The surface this binder covers is mostly helical, with a mixture of hydrophobic, polar and charged side chains. It belongs to flagellar assembly protein H from unclassified Erysipelotrichaceae, and the sequence shown may be just one domain of that protein. All structures and binding effects described here are computed predictions; none has been measured.

Target: MEEGLKKGFEKGIENGIEKGIEKGIQKGIEKGIEEGLEKKGKILLKSLVLHKYRIDDDWVETLSDQQIDEAVINVLECDTYEALKDKLKK

Starting design, an 87-residue minibinder: MSEEDKKAFGKILKEMLTEYLTGDDEQLKKLEKAANSPEEFYELLKKHAEKLGIHPPNFPISLVERAAKFAKKEIERILEEREKEES

Folding the sequences together gives this model.
């Protein structure tokens, strides 16, 4: 029971990341370099948050480009999603 | 590590990963190979910092190792996706 539930959960996360990254990369290439850079940064951070904390949340989309820069390193240091968000409230 | 060092590292890592993760298969494999060694990954970070005009701070090796491990997982996922499309 636990292994089957864990396998289904992991597959669901993998599908969500896969679809999100493909769409973001395609749109970035098609719509031009300048707008793609900001969009790619958010896609990267969403992937980091999902991979480490297992959270798929719209909070990343509210961040400025400067906040994304800070979040990338803080994801590596913060053990919990709440700690990450707390550091970025500034 | 100071707040300014963290901001510099975060920006360098963000820009490097964005460039390589949106690159072609050769760039992804190059980053994956570098991610197997903290020293090679650090050299990529340093090269990317120079490209951005940022003086690289001293990066703790443990942070570089965590970033490299994460990059490797992301690259493996992307390469598997692209191989399915090419078959």
């Amino acid at each position: 029971m636990e292994e089957g539930l864990k396998k289904g959960f992991e597959k669901g996360i993998e599908n969500g990341i896969e679809k999100g990254i493909e769409k973001g990369i395609q749109k970035g290439i098609e719509k031009g370099i300048e707008e793609g850079l900001e969009k790619k940064g958010k896609i990267l951070l969403k992937s980091l948050v999902l991979h480490k904390y297992r959270i798929d949340d719209d909070w990343v989309e509210t961040l400025s480009d400067q906040q994304i820069d800070e979040a990338v390193i803080n994801v590596l240091e913060c053990d919990t999603y709440e700690a990450l968000k707390d550091k970025l409230k500034k | 590590m100071s707040e300014e060092d963290k901001k510099a590292f975060g920006k360098i890592l963000k820009e490097m990963l964005t460039e390589y993760l949106t690159g072609d298969d050769e760039q992804l494999k190059k980053l994956e190979k570098a991610a197997n060694s903290p020293e090679e990954f650090y050299e990529l970070l340093k090269k990317h910092a120079e490209k951005l005009g940022i003086h690289p701070p001293n990066f703790p090796i443990s942070l570089v190792e965590r970033a490299a491990k994460f990059a490797k997982k992301e690259i493996e996922r992307i390469l598997e996706e692209r191989e399915k499309e090419e078959s």

Each round makes mutations in the best binder so far, called the incumbent, and compares the variant with it.

Round 1. How does predicted affinity change with E to R at position 3, K to N at position 11 and K to R at position 84?

Result: Predicted affinity falls. Positions 3 and 11 lie in the binder's first helix and position 84 in its fourth. Neither design can be placed reliably on the target, so contacts offer no explanation. The starting design stays.

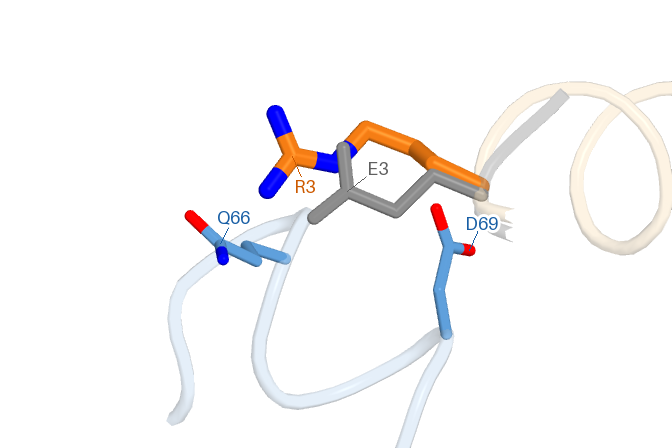
E to R at position 3 near target Q66 and D69, with the old side chain gray, the new one orange and target residues blue. Throughout, dashed lines are the polar contacts of just the one model drawn; some don't hold up in repeat predictions, and the text doesn't count them.

Round 2. Are K to E at position 7 and L to F at position 21 predicted to strengthen or weaken binding?

Result: They are predicted to weaken it, and both are dropped. The pair reverses a charge and adds an aromatic ring in helix 1, but the binding arrangement remains uncertain.

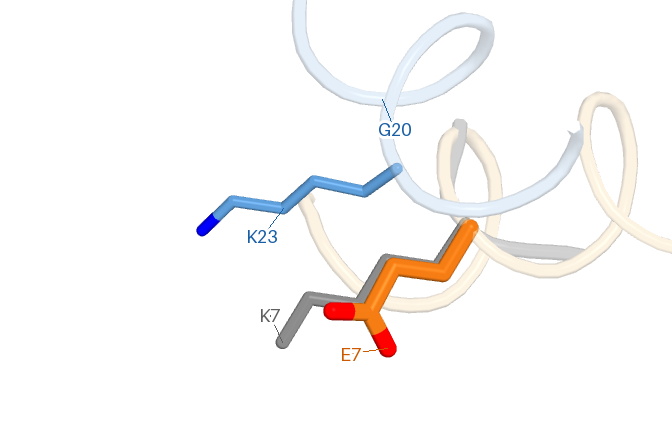
K to E at position 7, with target G20 and K23.

Round 3. Does A to D at position 67 affect how the binder binds the target?

Result: It seems to: predicted binding weakens, so alanine stays. There are no dependable contacts to compare. Aspartate is charged and a poorer helix former than alanine, and either property could be costly here in helix 4.

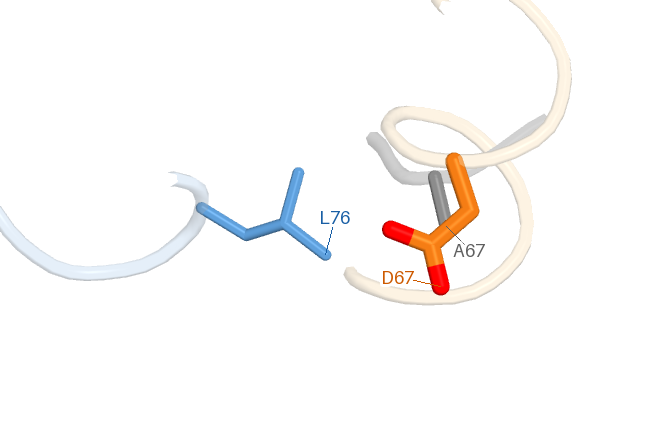
A to D at position 67, beside target L76.

Round 4. What happens to predicted affinity after T to D at position 18 and R to I at position 66?

Result: Predicted affinity drops, and the incumbent stands. Helix 1 gains a negative charge and helix 4 loses a positive one, but without a trustworthy complex the cause is unclear.

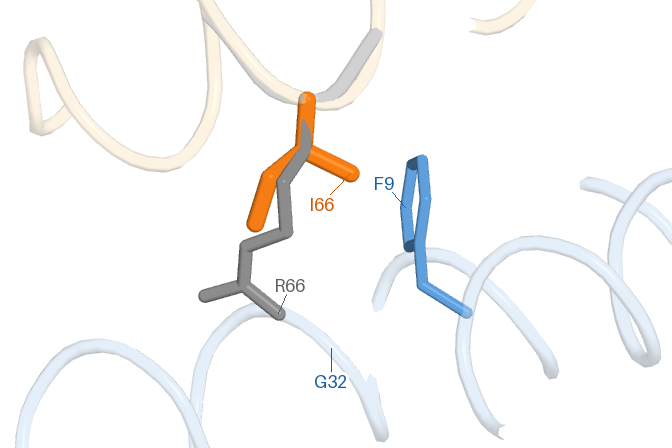
R to I at position 66, with target F9 and G32.

Round 5. Is the variant with F to Y at position 9, L to Q at position 21 and F to R at position 70 predicted to bind more or less strongly?

Result: It is predicted to bind less strongly and is set aside. All three mutations make hydrophobic positions in helices 1 and 4 more polar. That may cost packing, though the placement is too uncertain to tell.

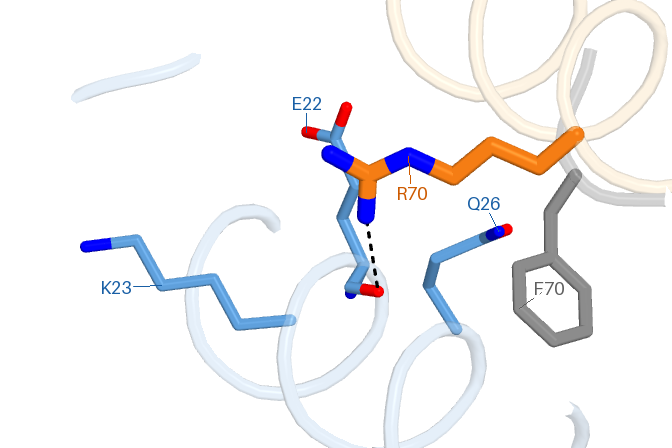
F to R at position 70, with target E22, K23 and Q26.

Round 6. Does K to Q at position 73 make a difference to predicted binding?

Result: It doesn't appear to. Binder Q73, in helix 4, has no consistent contact with the target, which may be why removing the charge matters little. The incumbent keeps its lysine.

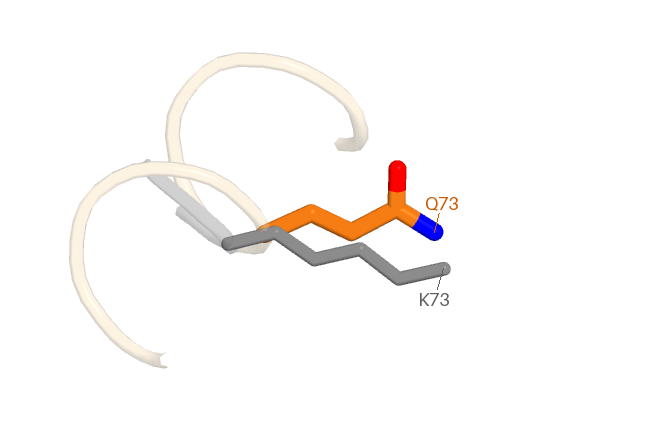
K to Q at position 73, with no target residue near enough to draw.

Round 7. What change in predicted affinity follows from K to Y at position 14?

Result: Predicted affinity declines, and lysine stays. This lone mutation suggests that the helix 1 site suits a flexible, positive side chain better than an aromatic one, but no reliable contacts show why.

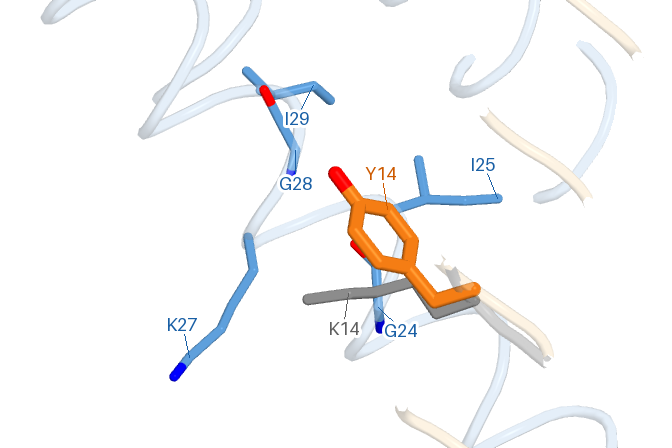
K to Y at position 14, with target G24, I25, K27, G28 and I29.

Round 8. Are L to I at position 17, L to I at position 63 and F to I at position 70 expected to strengthen or weaken binding?

Result: They are expected to weaken it, and none is kept. Isoleucine branches close to the backbone and may fit helices 1 and 4 less comfortably. The interface is still too poorly defined to check.

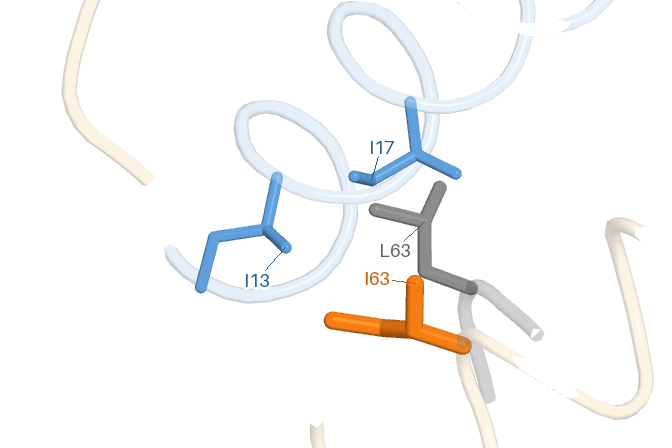
L to I at position 63, with target I13 and I17.

Round 9. Does F to M at position 70 alter binding to the target?

Result: It seems to: predicted binding improves. The binder, previously without a settled placement, now has one, with M70 in helix 4 resting against target L48 and L76. Methionine stays hydrophobic while being more flexible than phenylalanine, so it plausibly adapts better to these leucines. This variant becomes the incumbent.

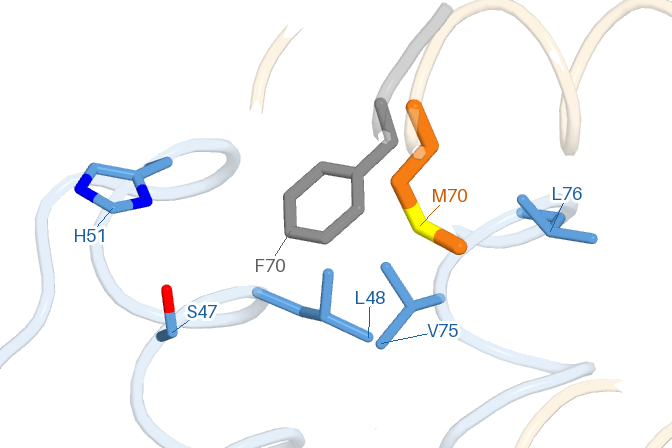
F to M at position 70, among target S47, L48, H51, V75 and L76.

Round 10. How does predicted affinity respond to K to R at position 11?

Result: Predicted affinity holds steady. Both side chains are long and positive, and both lie against target D69, so they seem to do the same job. The mutation is not adopted.

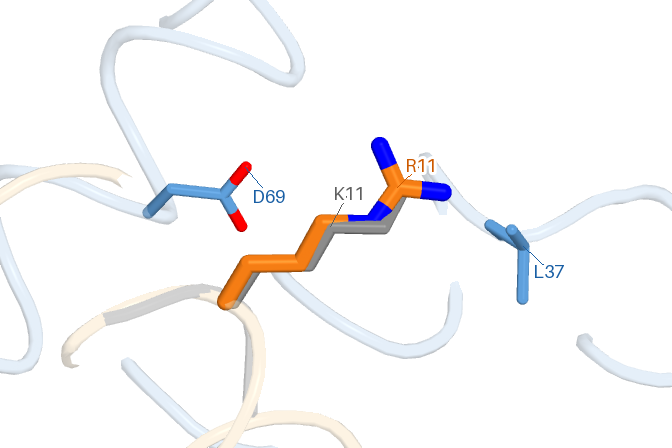
K to R at position 11, with target L37 and D69.

Round 11. Are K to R at position 7, G to A at position 10 and K to D at position 14 predicted to tighten or loosen binding?

Result: They are predicted to loosen it greatly, and the variant has no reliable placement. In the incumbent, K14 lies against target I68, D69 and V72 and forms a salt bridge with D69. Aspartate would turn that attraction into repulsion. Binder G10 grazes target D69, V72 and I73, where an added methyl group might crowd the fit, while binder K7 only brushes target Q66 and E70. The blame cannot be apportioned, and all three mutations are discarded.

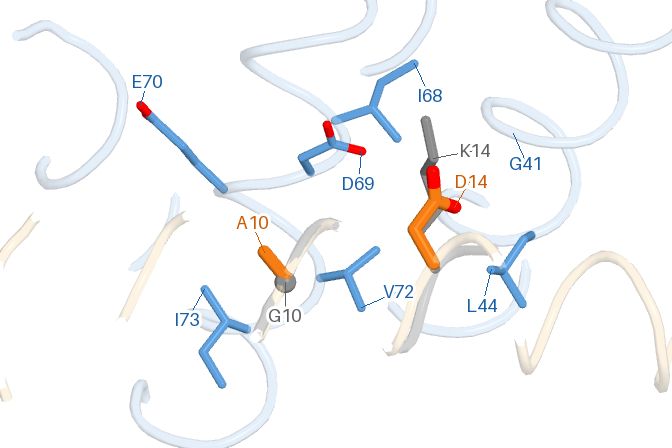
K to D at position 14 and G to A at position 10, with target residues including I68, D69, V72 and I73.

Round 12. What do F to M at position 9 and T to I at position 18 do to predicted affinity?

Result: Predicted affinity rises. Binder M9 meets target I73, as the phenylalanine does. Binder I18 keeps threonine's contact with target K40 and also reaches L44, a suitable partner for a hydrophobic side chain. Elsewhere, binder K6 gains a hydrogen bond to target N74, and binder L63 settles against target I73 and L76. Either mutation could be responsible, and both are carried forward.

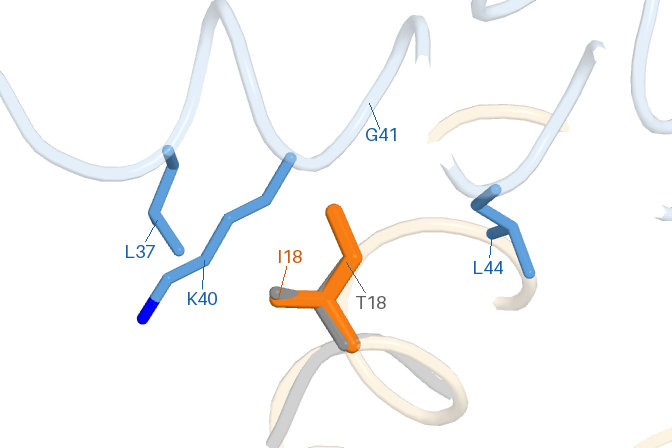
T to I at position 18, with target L37, K40, G41 and L44.

Round 13. Do I to T at position 18 and E to M at position 74 affect binding?

Result: They seem to: predicted binding weakens. Back as threonine, position 18 still touches target K40 but loses L44. In helix 4, M74 gives up glutamate's hydrogen bonds to target S47 and H51 and lies against S47, L48 and H51. The binder also shifts, bringing its K14 onto target G41. Lost packing or lost hydrogen bonds could each account for the decline. The incumbent stays.

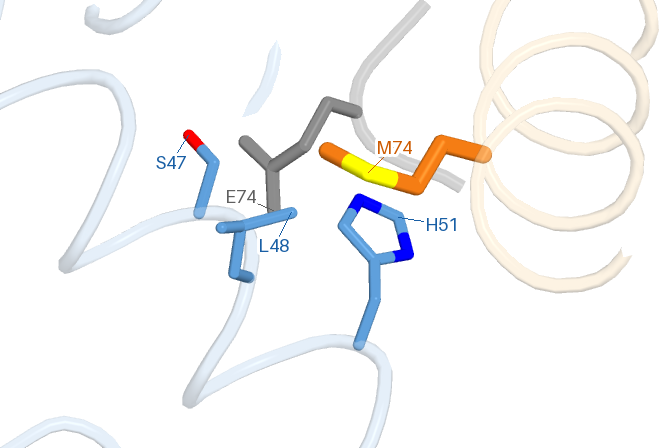
E to M at position 74, with target S47, L48 and H51.

Round 14. Is the variant with E to K at position 3, L to F at position 21 and E to Q at position 81 predicted to strengthen or weaken binding?

Result: It is predicted to strengthen it. Binder F21 sits against target L44, which the smaller leucine only skims. Position 3 goes from no regular contact to a light touch on target E70, whose charge suits lysine. Position 81 has no lasting contact either way. As the binder shifts, its K6, K14 and E74 gain packing with target E70, G41 and H51, respectively. Its K14 loses a salt bridge to target D65, and its L63 leaves target E77. All three mutations join the incumbent, their separate shares unknown.

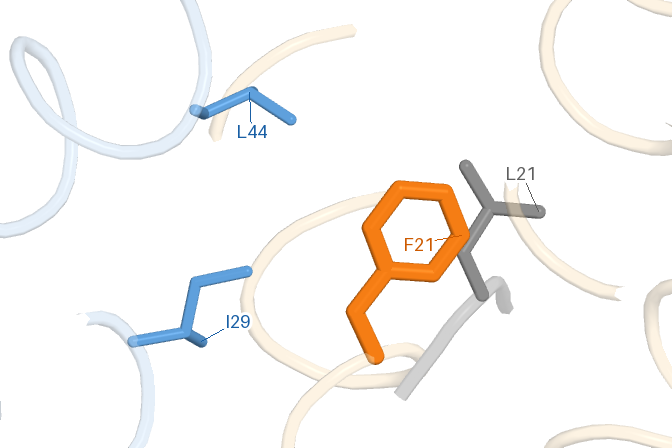
L to F at position 21, with target I29 and L44.

Round 15. How does K to N at position 84 change predicted affinity?

Result: Predicted affinity stays about level. Neither side chain, near the binder's C terminus, engages the target consistently. Lysine is retained.

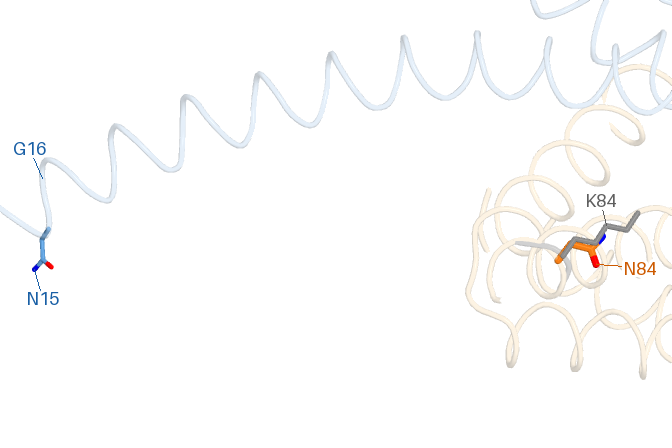
K to N at position 84, with target N15 and G16.

Round 16. Do K to M at position 14, I to L at position 18 and Q to L at position 81 influence binding?

Result: They seem to: modelled binding weakens. Binder M14 preserves lysine's packing with target G41, L44 and V72 but cannot form its salt bridge to D69. Binder L18 touches target K40 and L44, where this incumbent's I18 touches only K40, and binder L81 picks up target E22. The lost charge pair plausibly outweighs the added packing, though it is not tested alone. The variant is set aside.

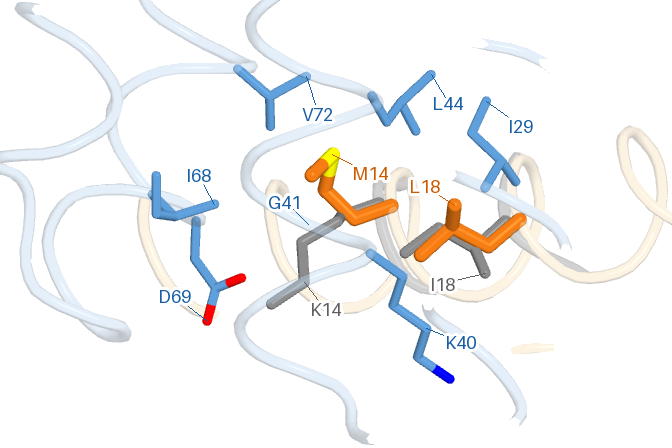
K to M at position 14 and I to L at position 18, with target residues including K40, G41, L44, D69 and V72.

Round 17. Are K to R at position 7, K to R at position 11 and E to M at position 74 predicted to strengthen or weaken binding?

Result: They are predicted to strengthen it, and all are adopted. Where binder K7 only brushes target Q66, D69 and E70, the longer R7 lies along Q66 and E70 and forms a salt bridge with E70. Binder R11 keeps the contact with target D69. Binder M74 again forfeits the hydrogen bonds while resting on target S47, L48 and H51. Binder L63 regains target E77, and binder R77 leaves target H51.

The new salt bridge is a tempting explanation, since R11 alone is neutral in round 10 and M74 belongs to a losing pair in round 13. Those rounds use different incumbents, however, and R7 is never tested alone.

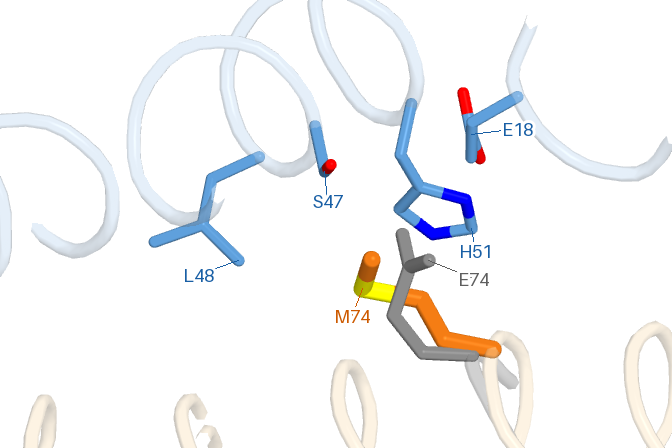
E to M at position 74, with target E18, S47, L48 and H51.

Round 18. What is the effect on predicted affinity of L to M at position 13, R to F at position 66 and M to I at position 70?

Result: Predicted affinity falls sharply, and the binder can no longer be placed with confidence. In the incumbent, L13 meets target V72, and M70 meets target L48, H51 and L76. Binder R66 lies against target L76 and donates a hydrogen bond to its backbone, which a phenylalanine side chain cannot do. Branched isoleucine may also lack methionine's reach. Any of the three could contribute, and none is kept.

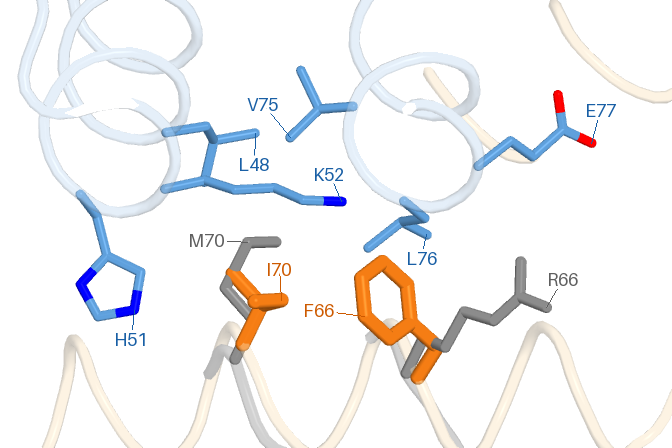
M to I at position 70 and R to F at position 66, with target residues including L48, H51, V75 and L76.

The best design overall comes from round 17 and is predicted to bind far better than the start. Its new residues are K3, R7, M9, R11, I18, F21, M70, M74 and Q81.

Final design: MSKEDKRAMGRILKEMLIEYFTGDDEQLKKLEKAANSPEEFYELLKKHAEKLGIHPPNFPISLVERAAKMAKKMIERILEQREKEES

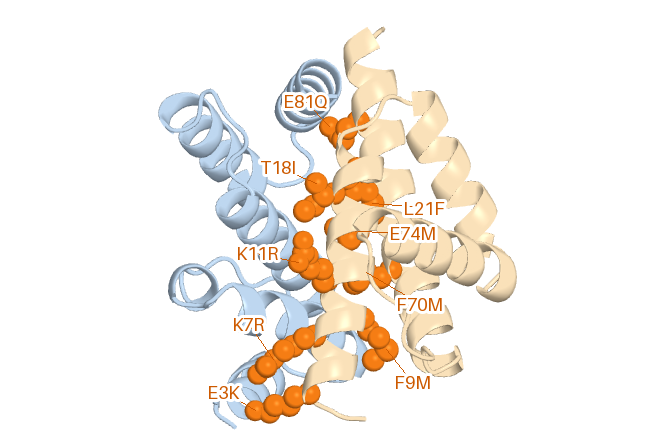
The whole final complex, with the target pale blue, the binder pale orange and side chains that differ from the start as orange spheres.

For this target, the predictions favor two helices that cover its hydrophobic patch with nonpolar side chains. From binder helix 1, M9 and L13 meet target I73 and V72, while L17, I18 and F21 gather around target L44. From binder helix 4, L63, A67 and M70 cover target L76, and M70 and M74 cover target L48 and H51. Flexible methionine at position 70 has the clearest support, as the only gain made by a single mutation.

Along the target's acidic edge, the predictions favor long, positive side chains: binder K6, R7 and K14 form salt bridges with target E77, E70 and D69, respectively, and binder R11 also rests on D69. Binder R66 adds a hydrogen bond to the backbone of target L76.

The predictions argue against aspartate at position 67 and against replacing the lysine at position 14, where every variant tried fares worse. Less certainly, because these mutations come only in groups, they also disfavor losing arginine at position 66 and placing a branched or charged side chain at position 70.